The target is tetratricopeptide repeat protein 32.

Target sequence: MQREAAAGGTTELLAAAHAQFAARQFAEAEELYSRFIAGSAGTDRDLATALNNRGQIKYLRVDFDAAMEDYTAAIQSQPAFEVPYYNRGLVLYRYGVWRLSLMGLQLGTG

Starting nanobody, numbered sequentially along the chain: EVQLVESGGGVVQPGGSLRLSCVASRIIFGLYIMAWYRQTPGNQRDWLATIDSRGTTFYADSVKGRFTVSRDNAKNTVYLQMNSLRPEDTALYYCRDKVRDYWGQGTLVTVSS

Structure prediction before any mutation:
Amino acid sequence: MQREAAAGGTTELLAAAHAQFAARQFAEAEELYSRFIAGSAGTDRDLATALNNRGQIKYLRVDFDAAMEDYTAAIQSQPAFEVPYYNRGLVLYRYGVWRLSLMGLQLGTG
Amino acid sequence: EVQLVESGGGVVQPGGSLRLSCVASRIIFGLYIMAWYRQTPGNQRDWLATIDSRGTTFYADSVKGRFTVSRDNAKNTVYLQMNSLRPEDTALYYCRDKVRDYWGQGTLVTVSS
Repeated sequence: MQREAAAGGTTELLAAAHAQFAARQFAEAEELYSRFIAGSAGTDRDLATALNNRGQIKYLRVDFDAAMEDYTAAIQSQPAFEVPYYNRGLVLYRYGVWRLSLMGLQLGTG
Repeated sequence: EVQLVESGGGVVQPGGSLRLSCVASRIIFGLYIMAWYRQTPGNQRDWLATIDSRGTTFYADSVKGRFTVSRDNAKNTVYLQMNSLRPEDTALYYCRDKVRDYWGQGTLVTVSS
């Protein structure tokens, strides 16, 4: 099946990315989201969704800085889209908990 | 808010090369995802290349191997190196901040035989 036989191809690409993400095929999903993000013709909610979901894939592999970049870009693209705000909060919470645990270990040893 | 200014367009013979620049100003959090497009009269803008904040590049099949996008974050500048130019590459070339949805005014490239 030629996915690019359809005009634009971006709708089919996003749907394939969503399907791979749902199937937990994260490497494939990330590639498809990245191609969608790169070739998307205009600004829309699909761009923000793709950025958010790619951020979640990066979050799952503990690449928090890369996840933060994608979440922040999703917010900049669609400020009213609330999901990436929540996801960015999770990263900041994880950083905060990690730093507090590290500070507690340092204080306990020193 | 963001202002994008393209430059480097001009007249070149087939087979020649040009390097386009896109300088961004009024940036608060840096450049995220930057892309190049081109437009001929009566047609929609065609996507050519994209570069993300980490330097990963993507190209349309029509320009892959001939065009290279790059960035210099210290100068808030994105480049499009165009080699092996053909008459069909004649167009108005735009850069775009895909996240903030800002466009430059364009720079004209003419490839004349």

All structures and binding outcomes here are computational predictions, and none has been measured.

Trial 1 makes S53->D, K98->N and R100->Y in the nanobody, which is then predicted to bind far worse than the starting design, our first incumbent. Originally, S53 hydrogen bonds to target E69, K98 bonds to the target backbone at I37, A38 and S40, and R100 grazes target Q76. The variant cannot be placed reliably. An aspartate beside a glutamate could well be repelled, but the three substitutions cannot be judged separately.

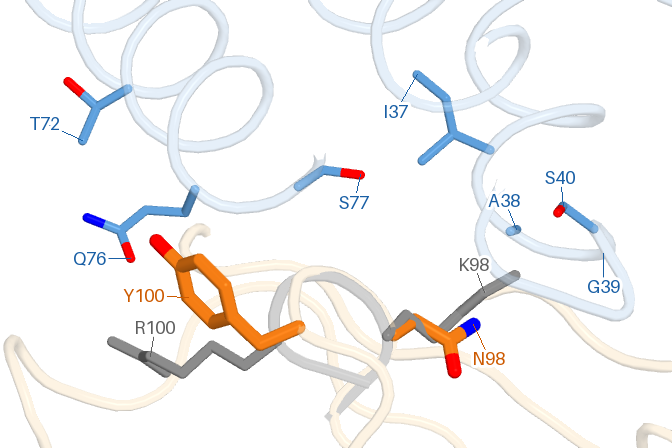
K98->N and R100->Y overlaid on the earlier pose near target I37, A38, S40 and Q76, with old side chains gray, new ones orange and target residues blue. Throughout, dashed lines are the polar contacts of just the one model drawn; the text counts only contacts that most of the models share.

In trial 2, G30->R with D101->N yields a tighter predicted binder. G30, in CDR1, has no lasting contact, whereas the arginine lies against target E69 and forms a salt bridge. In CDR3, D101 rests on target T43, and the asparagine lets go. Pairing with the glutamate is an attractive explanation, although removing the aspartate's charge may also help. Both substitutions pass into the new incumbent.

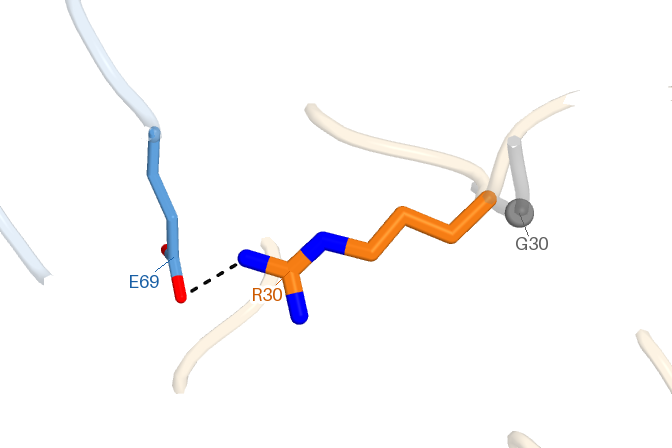
G30->R shown with target E69.

If T50->H is made, as in trial 3, the nanobody is expected to bind far worse. T50, in CDR2, sits against target A38 and hydrogen bonds to its backbone. With histidine there, no convincing complex emerges. I suspect that a short hydroxyl-bearing side chain suits this close approach to the helix, and an imidazole ring takes too much room.

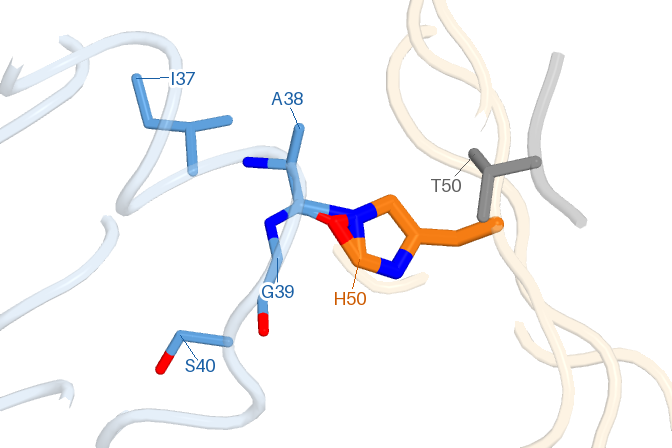
T50->H beside target I37, A38, G39 and S40.

Trial 4, F58->I, appears in the modelling to compromise binding severely. The incumbent's CDR2 phenylalanine covers target S34, R35 and A38, about a turn of helix, while the variant has no dependable binding mode. Since isoleucine is also hydrophobic, the likely issue is shape: a shorter, beta-branched side chain cannot spread across that turn as the ring does.

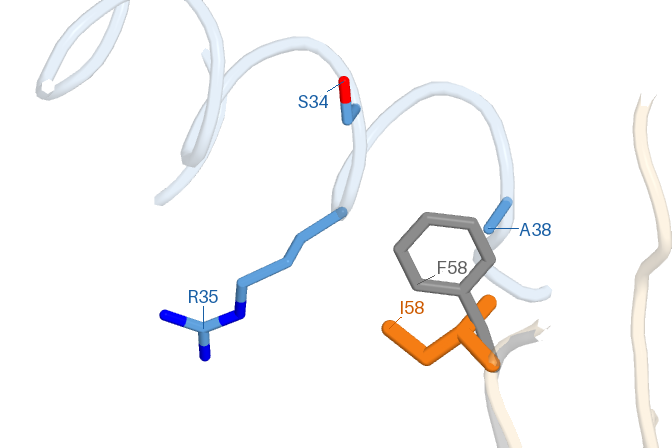
F58->I beside target S34, R35 and A38.

For predicted binding, trial 5's pairing of F29->L and F58->P is strongly detrimental. F29, in CDR1, only brushes target Q76, while F58 has its broad seat on the target helix. The variant's position is too uncertain to read contacts from. Proline lacks the ring's reach and could disturb the nanobody's own strand, making it the likelier culprit, though it is not tested alone.

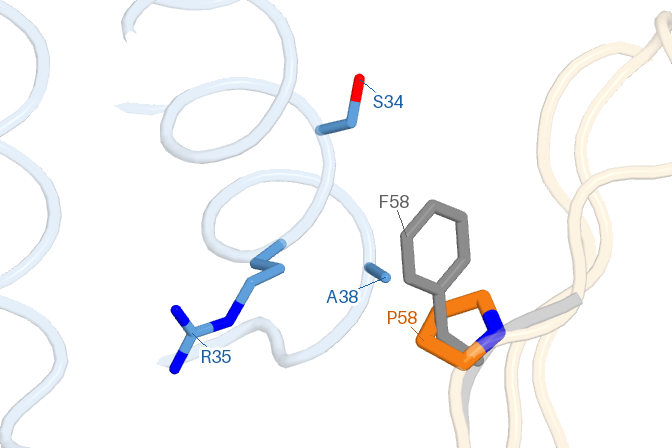
F58->P overlaid on the earlier pose, with target S34, R35 and A38.

Trial 6 introduces F29->Y and V99->N, and relative to the incumbent it is predicted to bind worse. Y29 loses the faint touch on target Q76. V99, in CDR3, nestles against target A73, Q76 and S77; the asparagine stays against Q76 and hydrogen bonds to S77 and the A73 backbone. Binder I33 also settles onto target L51. The new bonds may not repay the cost of stripping water from an amide, or the tyrosine may carry its own penalty.

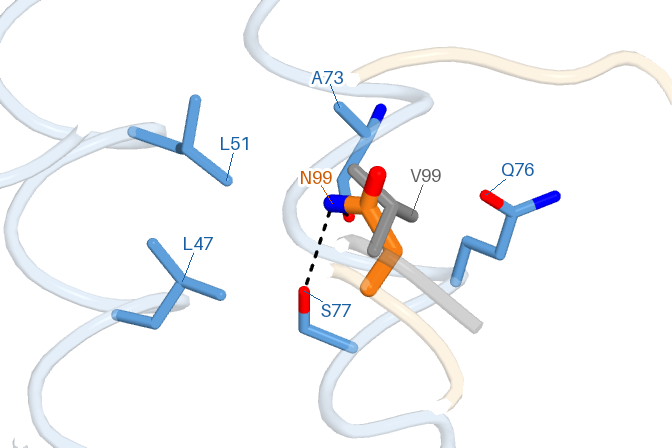
V99->N among target L47, L51, A73, Q76 and S77.

Applied to the incumbent in trial 7, R100->D yields a much looser binder in the prediction. In the incumbent, this CDR3 arginine hydrogen bonds to target Q76; with aspartate, the nanobody finds no well-defined placement. The short acid probably cannot span the same distance, and the reversed charge may be unwelcome near a target helix that carries E69.

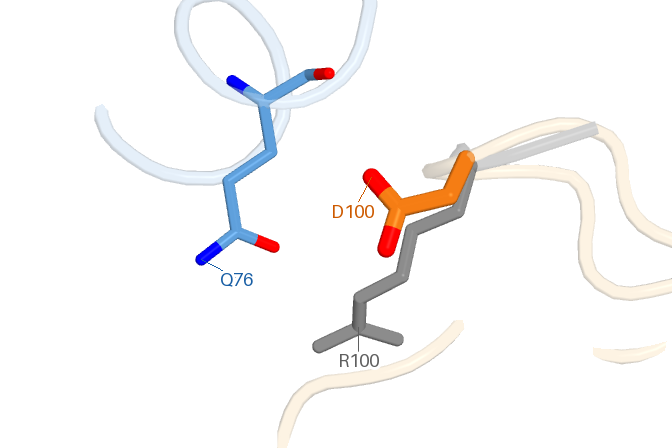
R100->D superposed on the earlier pose, with target Q76.

If F58->M, K98->I and V99->L are made together, as in trial 8, binding is expected to be far worse. This alters the ring over target S34, R35 and A38, the lysine bonded to the backbone of target I37 and A38, and the valine against target A73, Q76 and S77. No trustworthy pose results. Leucine may be too large for the valine's niche, but any of the three could contribute.

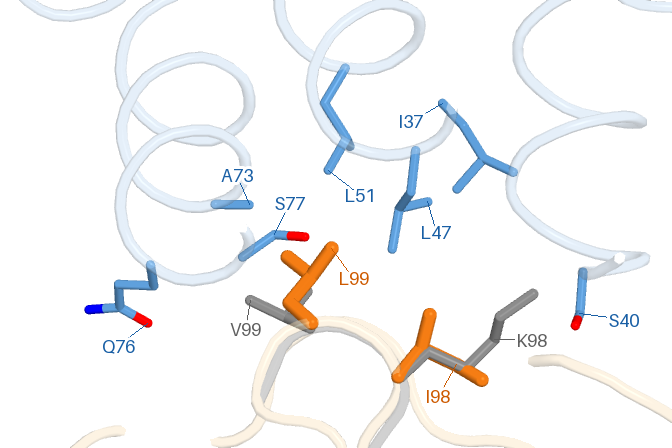
K98->I and V99->L overlaid on the earlier pose, with target I37, L47, A73, Q76 and S77.

Trial 9 combines F29->L with V99->W and appears to compromise predicted binding badly. F29 has only its marginal contact with target Q76 to lose, whereas V99 fits closely against the helix bearing target A73. The new contacts cannot be established. Crowding by the much larger indole is a reasonable reading, with the caveat that position 29 changes too.

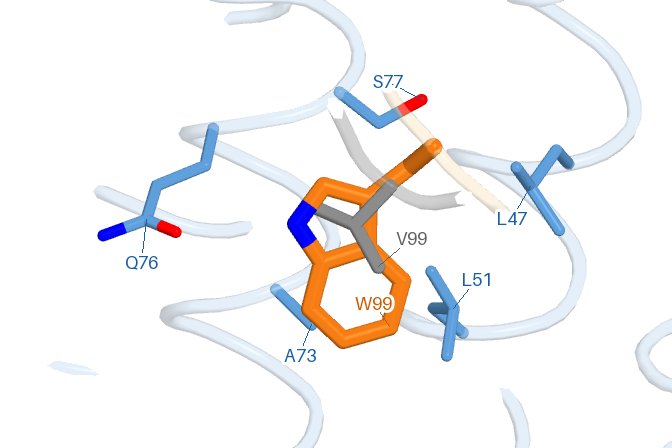
V99->W superposed on the earlier pose, among target L47, L51, A73, Q76 and S77.

In trial 10, I33->T is highly detrimental to computed binding. I33, in CDR1, only skims target I37 and L51, yet the threonine variant has no reliable docked arrangement. Such light contacts do not explain so large an effect. Perhaps isoleucine shelters these nonpolar target residues or supports the neighbouring binder loops.

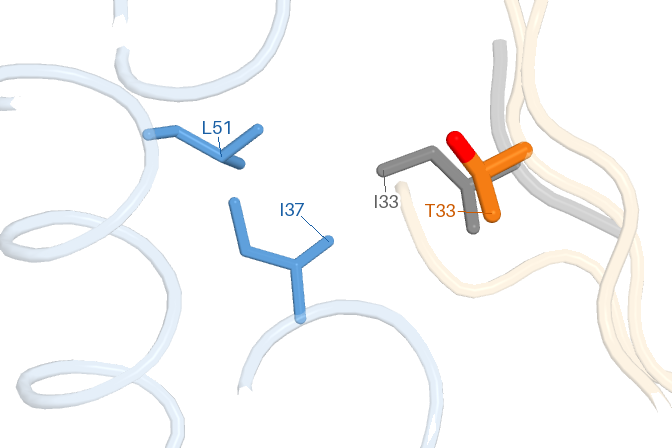
I33->T overlaid on the earlier pose, with target I37 and L51.

Trial 11 brings Y32->N, F58->M and K98->I, and is modelled as binding worse than the incumbent. Y32, in CDR1, lies on target T72 and A73, while asparagine scarcely reaches A73 and Q76. M58 keeps the phenylalanine's partners, and I98 exchanges backbone hydrogen bonds for packing against target A38 and L47. The nanobody shifts, its R96 gaining a bond to the target S40 backbone and its R30 losing the salt bridge to target E69. Losing the tyrosine ring may underlie this. M58 and I98 are at least compatible with a defined pose, which adds to the suspicion about V99->L in trial 8.

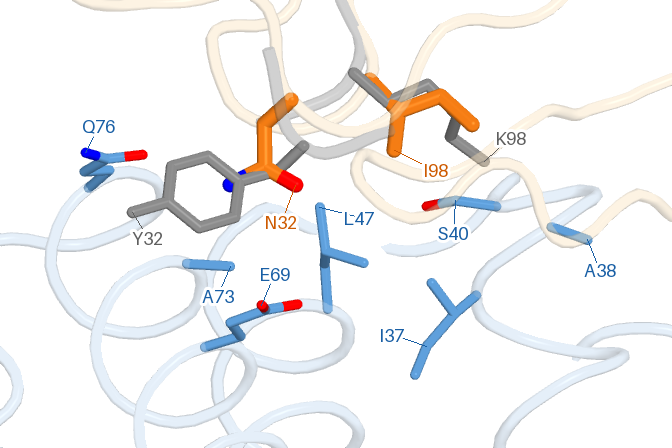
K98->I and Y32->N with target I37, A38, L47, E69, A73 and Q76.

Trial 12 applies F29->A, F58->E and K98->I, yielding a far looser predicted binder. The original residues graze target Q76, cover the turn around target S34 and bond to the target backbone at I37 and A38, respectively; where their replacements sit is unresolved. Since I98 can be accommodated in trial 11, I lean toward blaming the carboxylate at a position that otherwise supplies nonpolar packing, though nothing isolates it.

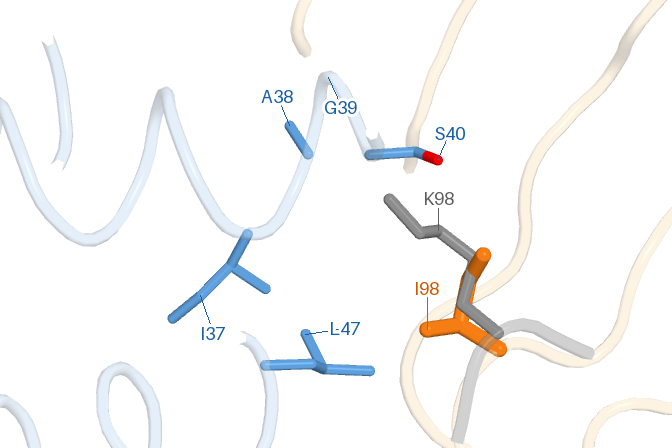
K98->I superposed on the earlier pose, with target I37, A38, G39, S40 and L47.

If Y32->H is made alone, as in trial 13, the nanobody is expected to bind worse. The tyrosine's packing on target T72 and A73 gives way to a glancing contact with Q76, and the pose moves. This echoes trial 11 and suggests that the larger ring helps seat the nanobody on this helix in a way smaller polar side chains do not.

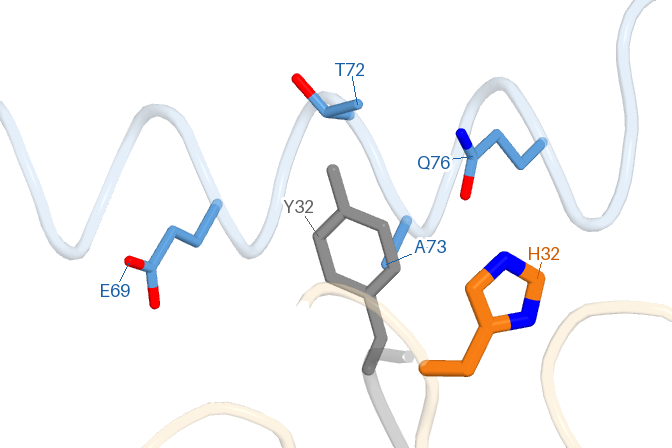
Y32->H beside target E69, T72, A73 and Q76.

Trial 14, S53->F with F58->L, appears by computation to weaken binding greatly. It removes the serine's hydrogen bond to target E69 and the aromatic cover over target S34, R35 and A38, and leaves no credible pose. Given the isoleucine result at position 58, leucine might be enough to account for this, so the trial says little about phenylalanine at 53.

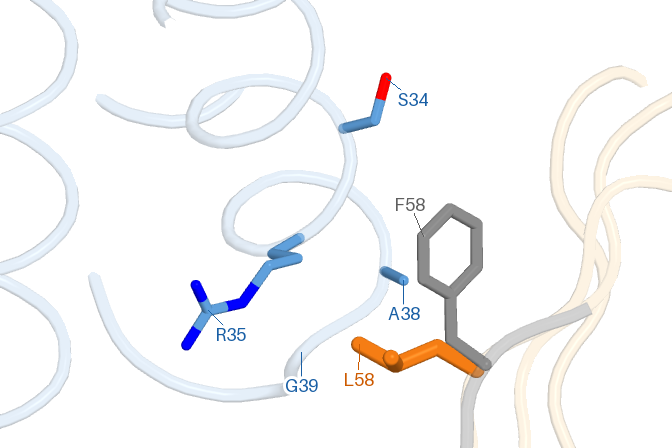
F58->L beside target S34, R35, A38 and G39.

For predicted binding, R54->E with K98->A in trial 15 is very detrimental. The binder's R54, in CDR2, rests on target A66 and forms a salt bridge with E69, while K98 bonds to the target backbone. The variant's placement is uncertain, but glutamate would set like charges together, and alanine would leave the lysine's space largely empty. Either could matter.

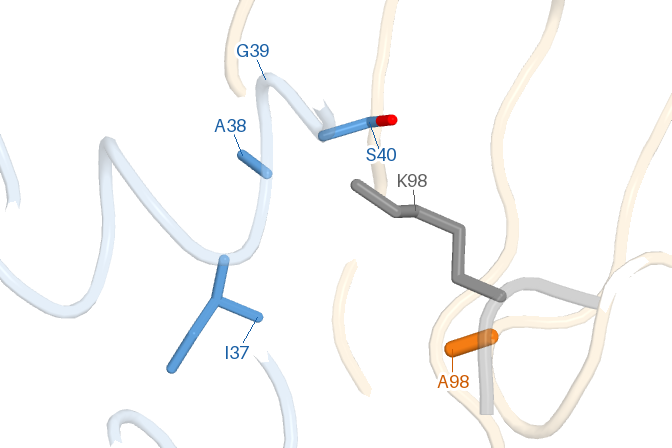
K98->A overlaid on the earlier pose, with target I37, A38, G39 and S40.

Trial 16 makes F29->G, K98->L and V99->P, and is predicted to bind better than the incumbent, still the design from trial 2. G29 gives up the slight contact with target Q76. L98 trades the lysine's backbone bonds for packing against target L47, and P99 sits on target A73, a narrower footprint than valine's. Elsewhere, binder Y37 and R96 gain hydrogen bonds to the target S40 backbone, and R100 leans on target Q76. The lysine's bonds are thus replaceable in this setting. Leucine against leucine is a natural match, and proline may stiffen CDR3 in a useful shape, but the credit belongs to the set. All three are carried forward.

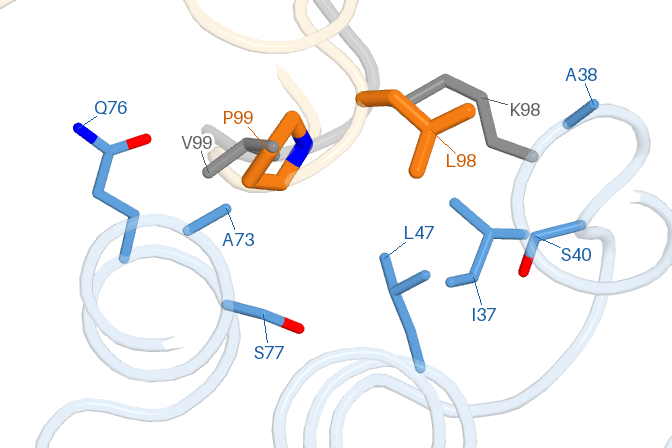
K98->L and V99->P among target I37, A38, S40, L47, A73, Q76 and S77.

Applied to this new incumbent in trial 17, S53->I yields a tighter modelled binder. The serine's hydrogen bond to target E69 is replaced by packing against the same residue. An exposed hydrogen bond competes with water and may be worth little, whereas isoleucine can plausibly cover the glutamate's aliphatic stem and leave its carboxylate to binder R54. The substitution is kept.

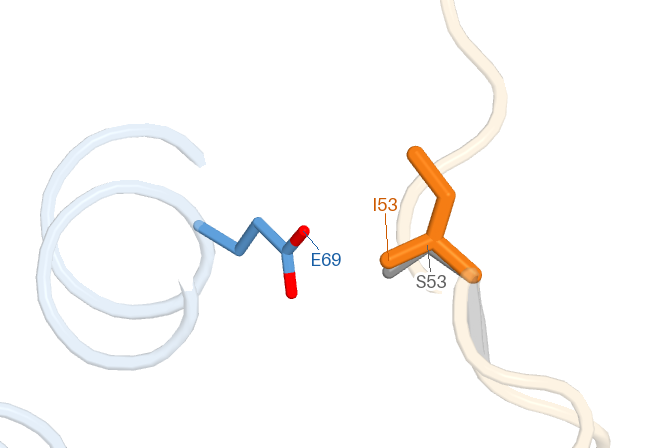
S53->I shown with target E69.

The best design overall is that of trial 17, carrying F29->G, G30->R, S53->I, K98->L, V99->P and D101->N. It is predicted to bind far better than the starting nanobody, and its interface is modelled with confidence.

Final sequence: EVQLVESGGGVVQPGGSLRLSCVASRIIGRLYIMAWYRQTPGNQRDWLATIDIRGTTFYADSVKGRFTVSRDNAKNTVYLQMNSLRPEDTALYYCRDLPRNYWGQGTLVTVSS

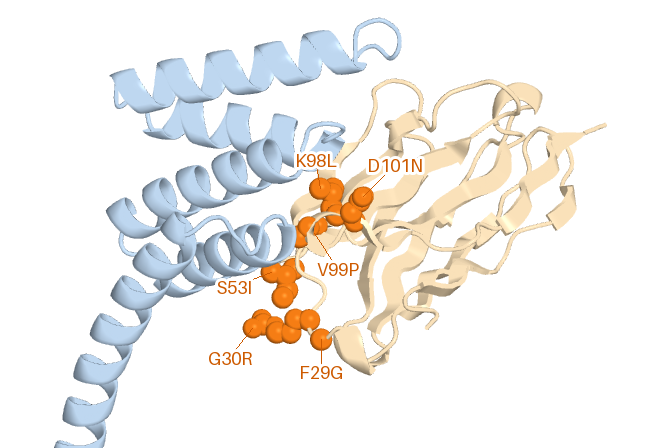
The whole final complex, with the target pale blue, the binder pale orange and side chains that differ from the start as orange spheres.

The predictions favor a binder that holds two neighbouring regions of this target. Along target S34 to S40, they favor an aromatic F58 across the helix and a compact T50 beside target A38, with T50, R96 and the framework residues Y37 and W47 hydrogen bonding to the target backbone. Along target A66 to S77, they favor the full Y32 ring, a positive R54 paired with target E69, a nonpolar I53 against that same glutamate, and the long R100 reaching target Q76. Binder R30 arrives with an improvement, but its salt bridge is not among the final contacts, so its role is less certain.

Between those regions, the preference is for nonpolar side chains of the right size: I33 retained despite its light contact, and, as a pair, L98 on target L47 and a compact P99 on target A73, with the proline's backbone bonding to that of target S77 in the final model. The predictions argue against histidine at binder position 50, smaller replacements for the rings at 32 and 58, threonine at 33 and an acid at 100. More tentatively, because those substitutions come only in combinations, they also disfavor acids at 53 and 54 and extra bulk at 99.